Q: The target is the chaperone NapD from Haemophilus influenzae: MNNTNLILENARDWHVVGLIVQGNPKKLSAIQTALLAIEHTEIPTLDEKLGKFVVVMQSNDQHLLLEKMESVKDIDGVINVSLVYHEQDEQNK

The starting binder is this nanobody: QLQLVESGGGLVQAGGSMRLSCAASRNIEISTMGWHRQAPGKQRELVAKIFHRYQHYADSVKGRFTISRDNTKNTVYLQMNSLKVEDTAVYYCAAFELFTEERYWGQGTQVTVSS

Predicted starting complex, target first:
């Protein structure tokens, strides 16, 4: 069996989005836990005074990425979600 | 207010290399940093940008240019290799502060590539 899966797992076509998530200051820990439960999601920065997270999400499936982004709005305590970064890693370019 | 100062531009022969620097007046860790360029008679275009650990490049510079940053020095770099005459332009450093959504520009540095 060849290692085709290792080659296909290369993230050449990855979409990367950056979000600013603003939440209720009393619920930041719970919001952080919910955000990190989303696959391929990280939180580079949290400003506790402003109640704002910088959230990065990635996927090679654009429709799944959009669903993940929309699901953030449903997290208890989230007030606002803004898209501030979106790039894709284009194959053969 | 964020101040950006570019340096490192000048005259270089085609095929040569040059490194641009952009010094920021304060911390840039939570900013998207980038380089744009404007050739005479053309619109300003994105060359490269860096967000967290992710880099993005214009197709015309992929494989030749590298963006990087040193957050401890509040400095962003653009390493330009295999330079072409069509890379001649004024190069501008740009910052987008994520939490305030404010955009800042440097005053630019001239890069001239001679044949």
């Amino acid at each position: 069996m060849n290692n085709t899966n290792l080659i296909l797992e290369n993230a050449r076509d990855w979409h990367v989005v950056g979000l600013i998530v603003q939440g209720n200051p009393k619920k930041l820990s719970a919001i952080q836990t919910a955000l990190l439960a989303i696959e391929h999601t990280e939180i580079p920065t949290l400003d506790e005074k402003l109640g704002k997270f910088v959230v990065v999400m990635q996927s090679n499936d654009q429709h799944l990425l959009l669903e993940k982004m929309e699901s953030v709005k449903d997290i208890d305590g989230v007030i606002n979600v803004s898209l501030v970064y979106h790039e894709q890693d284009e194959q053969n370019k | 207010q964020l101040q950006l100062v570019e340096s490192g531009g000048g005259l270089v022969q085609a095929g040569g290399s040059m490194r641009l620097s952009c010094a920021a007046s304060r911390n840039i860790e939570i900013s998207t940093m980038g380089w744009h360029r404007q050739a005479p008679g053309k619109q300003r275009e994105l060359v490269a940008k860096i967000f967290h650990r992710y880099q993005h490049y214009a197709d015309s510079v992929k494989g030749r240019f590298t963006i990087s940053r040193d957050n401890t020095k509040n400095t962003v770099y653009l390493q330009m290799n295999s330079l072409k005459v069509e890379d001649t332009a004024v190069y501008y450093c740009a910052a987008f502060e994520l939490f305030t959504e404010e955009r800042y520009w440097g005053q630019g540095t001239q890069v001239t590539v001679s044949s």

A: Every structure and every gain, loss or neutral effect described here is computed rather than measured.

Q: Numbering sequentially along each chain, what does the binder's Phe99 to Leu, in CDR3, do?

A: It is predicted to destabilize the complex greatly. Phe99 rests against the target's Ile20, Thr45, Asp47, Lys52 and Val54, with a backbone hydrogen bond to Lys52. With leucine, no reliable binding arrangement emerges, perhaps because it cannot cover that patch as the ring does.

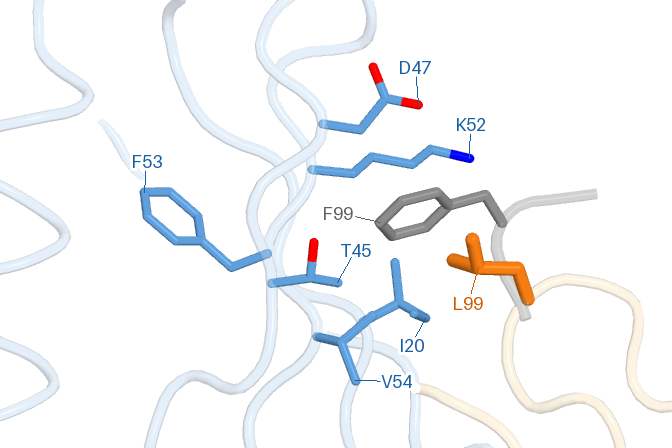
Phe99 to Leu, with the old side chain gray, the new one orange, and target residues Ile20, Thr45, Asp47, Lys52 and Val54 blue. Only one of the repeated predictions is pictured each time, with dashes for its possible hydrogen bonds; the discussion ignores those that don't recur across predictions.

Q: What about Gln55 to Ile, in CDR2?

A: The predicted effect is strongly negative. Gln55 has no consistent contact with the target, and the mutant cannot be placed with confidence, so contacts do not explain the loss.

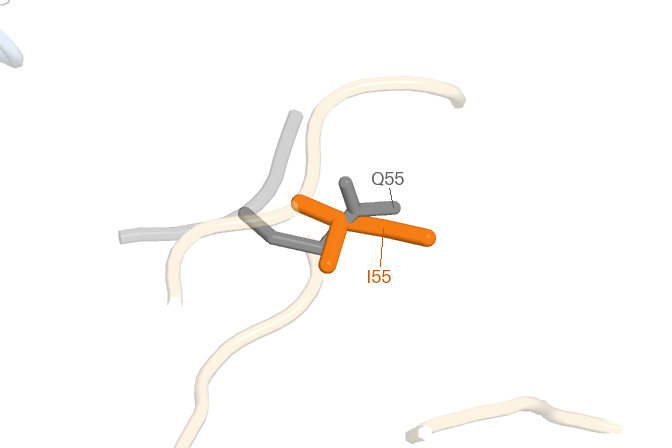
Gln55 to Ile, with no target residue close enough to draw.

Q: And His56 to Arg, next door?

A: This is predicted to destabilize the complex severely. His56 lies against the target's Glu87 and hydrogen-bonds to it, while the mutant's placement is uncertain. Arginine's charge suits glutamate, but its length may not fit here.

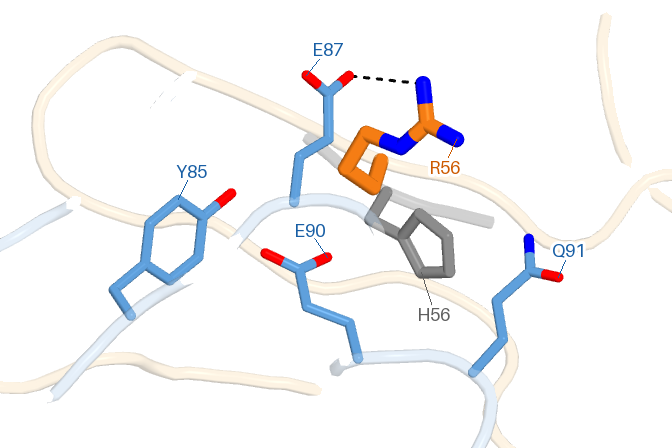
His56 to Arg, with target residues Tyr85, Glu87, Glu90 and Gln91.

Q: How does His56 to Asn compare?

A: Its predicted effect is negative, though less so, and the start remains the running best. Again the binding geometry is unsettled. Both replacements can donate hydrogen bonds, so the fit of histidine's ring against the target's Glu87 probably matters too.

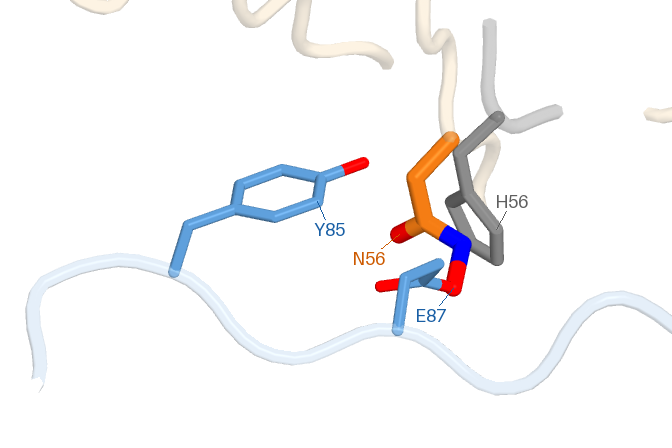
His56 to Asn, with target residues Tyr85 and Glu87.

Q: What happens with His52 to Tyr, also in CDR2?

A: It is predicted to stabilize the complex, and this candidate becomes the running best. Histidine hydrogen-bonds to the target's Glu42 and touches Pro44, whereas tyrosine packs against both loop residues. The larger ring plausibly covers more surface.

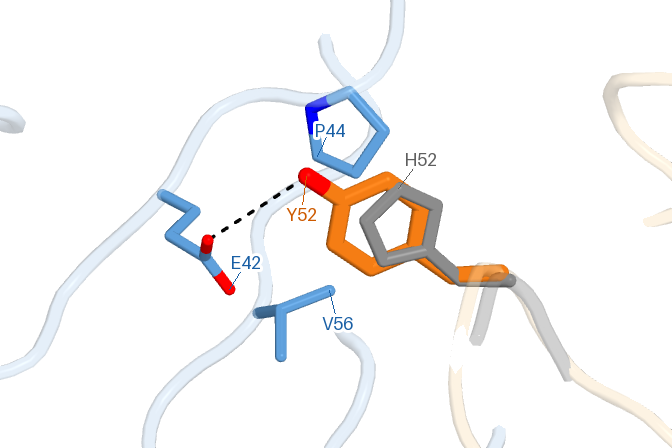
His52 to Tyr, with target residues Glu42, Pro44 and Val56.

Q: Suppose Lys49 to Asn in CDR2 comes with Glu101 to Met in CDR3?

A: The predicted effect is neutral, so neither is kept. Asn49 replaces a salt bridge to the target's Glu87 with hydrogen bonds to Tyr85 and Glu87. Met101 settles against the target's Ser82 and Val84, which glutamate only grazes. Elsewhere, the binder's Phe99 loses its backbone hydrogen bond, and Ile30 and Phe51 lose packing, so gains and losses may cancel.

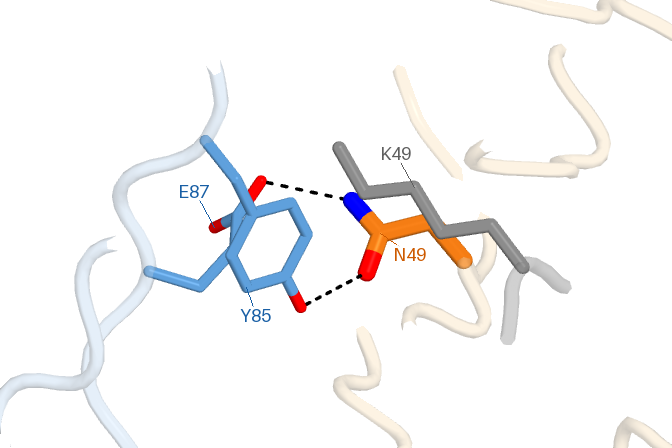
Lys49 to Asn, with target residues Tyr85 and Glu87.

Q: What does Tyr54 to Phe do in CDR2?

A: The predicted effect is positive, making this the running best. The ring stays against the target's Val16, Val56 and Gln58 but gives up hydrogen bonds to Glu42 and Gln58, while the binder's Glu101 gains contact with the target's Val84. Those bonds may not repay the cost of taking the hydroxyl out of water.

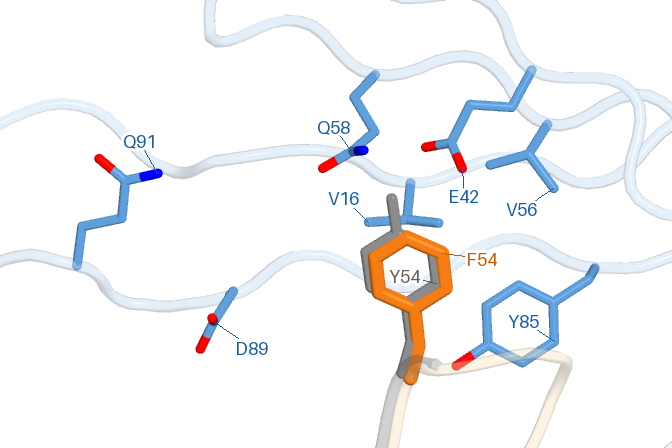
Tyr54 to Phe, with target residues including Val16, Glu42, Val56 and Gln58.

Q: And Leu98 to Phe, in CDR3?

A: Predicted stability is essentially unchanged, and leucine stays. Phenylalanine keeps the contacts with the target's Val54 and Val84 and also reaches Ile20, but the binder's Glu101 loses its packing. Leucine apparently covers this hydrophobic patch well enough.

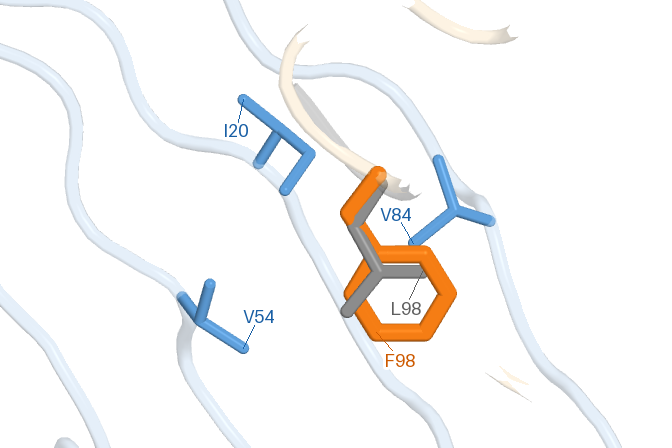
Leu98 to Phe, with target residues Ile20, Val54 and Val84.

Q: What if Phe54 to Tyr accompanies Leu98 to Phe?

A: The pair is predicted to destabilize the complex and is dropped. Phe98 again reaches the target's Ile20. Tyr54 hydrogen-bonds to the target's Gln58 and touches Asp89, but does not bond to Glu42, and the binder's Tyr52 loses a hydrogen bond it makes to that glutamate in the running best. Since Phe98 alone is neutral, the restored hydroxyl is the likely cost.

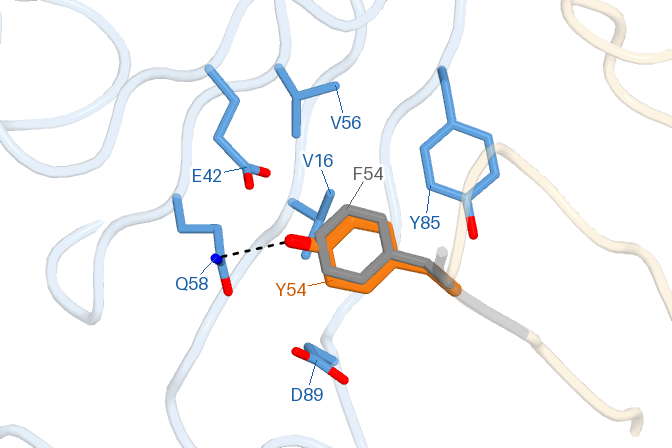
Phe54 to Tyr, with target residues including Val16, Glu42, Val56, Gln58 and Asp89.

Q: What if Phe54 to Tyr accompanies Ile30 to Asp, in CDR1?

A: This pair is predicted to stabilize the complex and becomes the running best. Asp30 touches the target's Thr45, as isoleucine does, and Tyr54 hydrogen-bonds to the target's Glu42 and Gln58. The binder's Tyr52 loses its Glu42 bond but takes over from Phe51 against the target's Val54. In CDR3, Glu101 gains a hydrogen bond to the target's Ser82, and Phe99 leaves the target's Ile20.

Only Asp30 separates this candidate from the earlier His52 to Tyr candidate, which points to aspartate as the source of the gain, although its own contact does not show why.

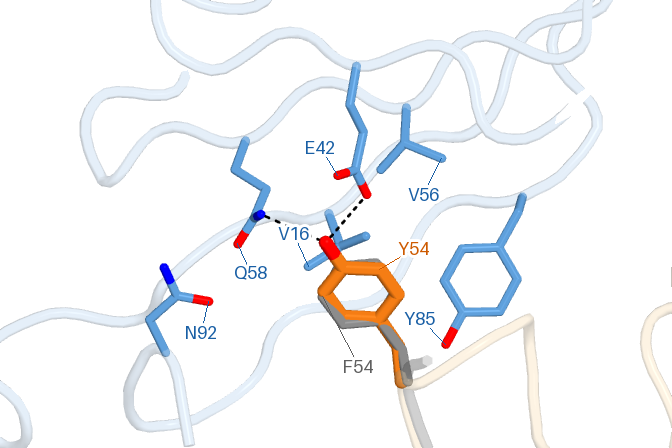
Phe54 to Tyr, with target residues including Val16, Glu42, Val56 and Gln58.

Q: How does Phe99 to Ser fare?

A: A large destabilization is predicted. Phe99 spans the target's Thr45, Asp47, Lys52 and Val54, and the serine candidate has no dependable placement. As with leucine, the missing aromatic bulk is the probable cause.

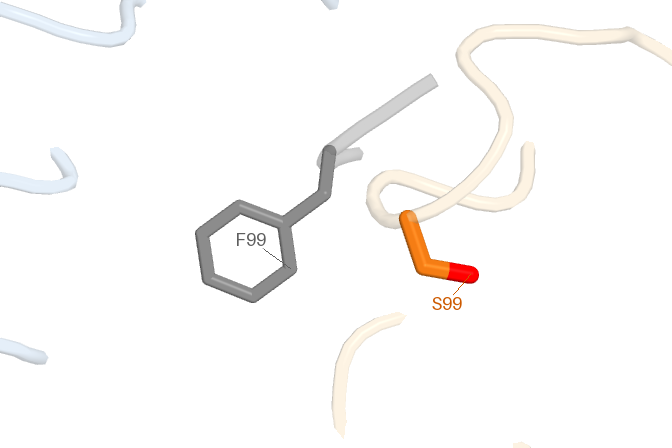
Phe99 to Ser, with the old binder laid onto the new pose and no target residue close enough to draw.

Q: What about Phe51 to Asn with Tyr52 to Ile, both in CDR2?

A: The predicted effect is strongly negative. Phe51 covers the target's Gly18, Val56 and Tyr85, and Tyr52 covers its Pro44 and Val54. With both rings gone, no trustworthy arrangement appears. Lost packing is a likely reason, but neither mutation can be blamed alone.

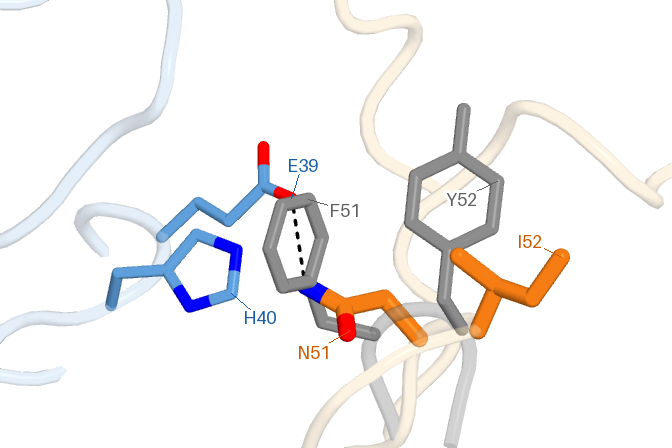
Phe51 to Asn and Tyr52 to Ile, with the old binder laid onto the new pose and target residues Glu39 and His40.

Q: And Arg53 to Lys, in the same loop?

A: The predicted effect is neutral, and arginine stays. Its salt bridge to the target's Glu42 dwindles to a glancing contact with lysine, and the binder's Glu101 loses its hydrogen bond. New contacts with the target's Gln91 and Lys93 may compensate.

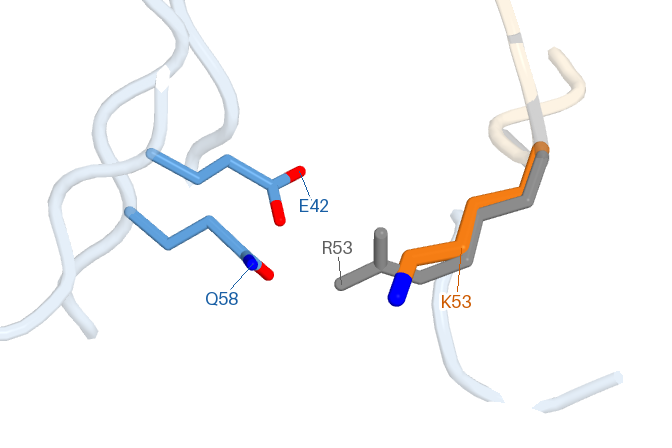
Arg53 to Lys, with target residues Glu42 and Gln58.

Q: What does Asp30 to Tyr do?

A: It is predicted to destabilize the complex sharply. Tyrosine still touches the target's Thr45, so that contact explains little. Farther away, the binder's Tyr54 loses its bond to the target's Glu42, and framework Asp59 nears the target's like-charged Glu90. The bulky ring may disturb the wider fit.

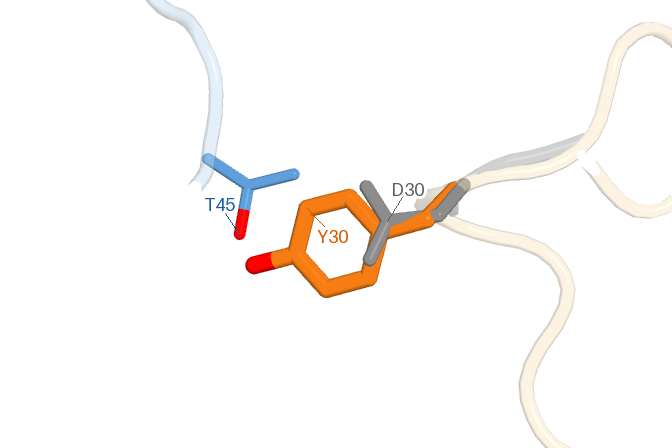
Asp30 to Tyr, with target residue Thr45.

Q: And Phe51 to Tyr?

A: The predicted effect is strongly negative. The ring still meets the target's Gly18, Val56 and Tyr85, but the binder shifts, losing both the Lys49 salt bridge and the His56 hydrogen bond to the target's Glu87 while gaining contacts near the target's C-terminus. This spot seems to lack room for a hydroxyl.

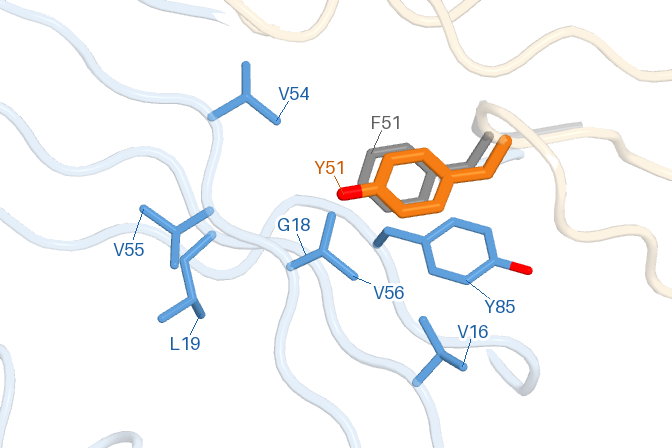
Phe51 to Tyr, with target residues including Gly18, Val54, Val56 and Tyr85.

Q: Which candidate is best overall?

A: The one carrying Ile30 to Asp and His52 to Tyr, with position 54 back at tyrosine, predicted to form a far more stable complex than the start: QLQLVESGGGLVQAGGSMRLSCAASRNIEDSTMGWHRQAPGKQRELVAKIFYRYQHYADSVKGRFTISRDNTKNTVYLQMNSLKVEDTAVYYCAAFELFTEERYWGQGTQVTVSS

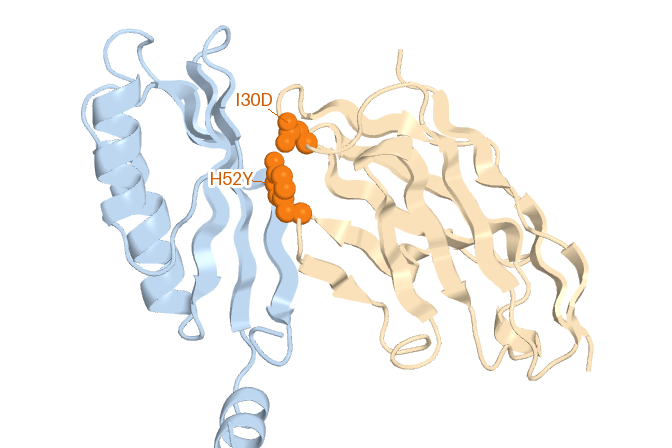
The whole final complex, with the target pale blue, the binder pale orange, and binder side chains Asp30 and Tyr52 as orange spheres.

Q: What does this target want from a binder?

A: The predictions favor aromatic rings over its strands and the neighboring loop: phenylalanine at binder positions 51 and 99, and tyrosine at 52. Position 54 takes either ring, with phenylalanine preferred alongside Ile30 and untested alongside Asp30. Position 98 accepts leucine or phenylalanine.

Around that core, they favor aspartate at binder position 30 and His56 facing the target's Glu87. The binder's Lys49 and Arg53 pair with target glutamates, though these salt bridges appear replaceable when other contacts form. They disfavor smaller side chains at 99, a hydroxyl at 51, removing the rings at 51 and 52 together, tyrosine at 30, isoleucine at 55, and arginine or asparagine at 56.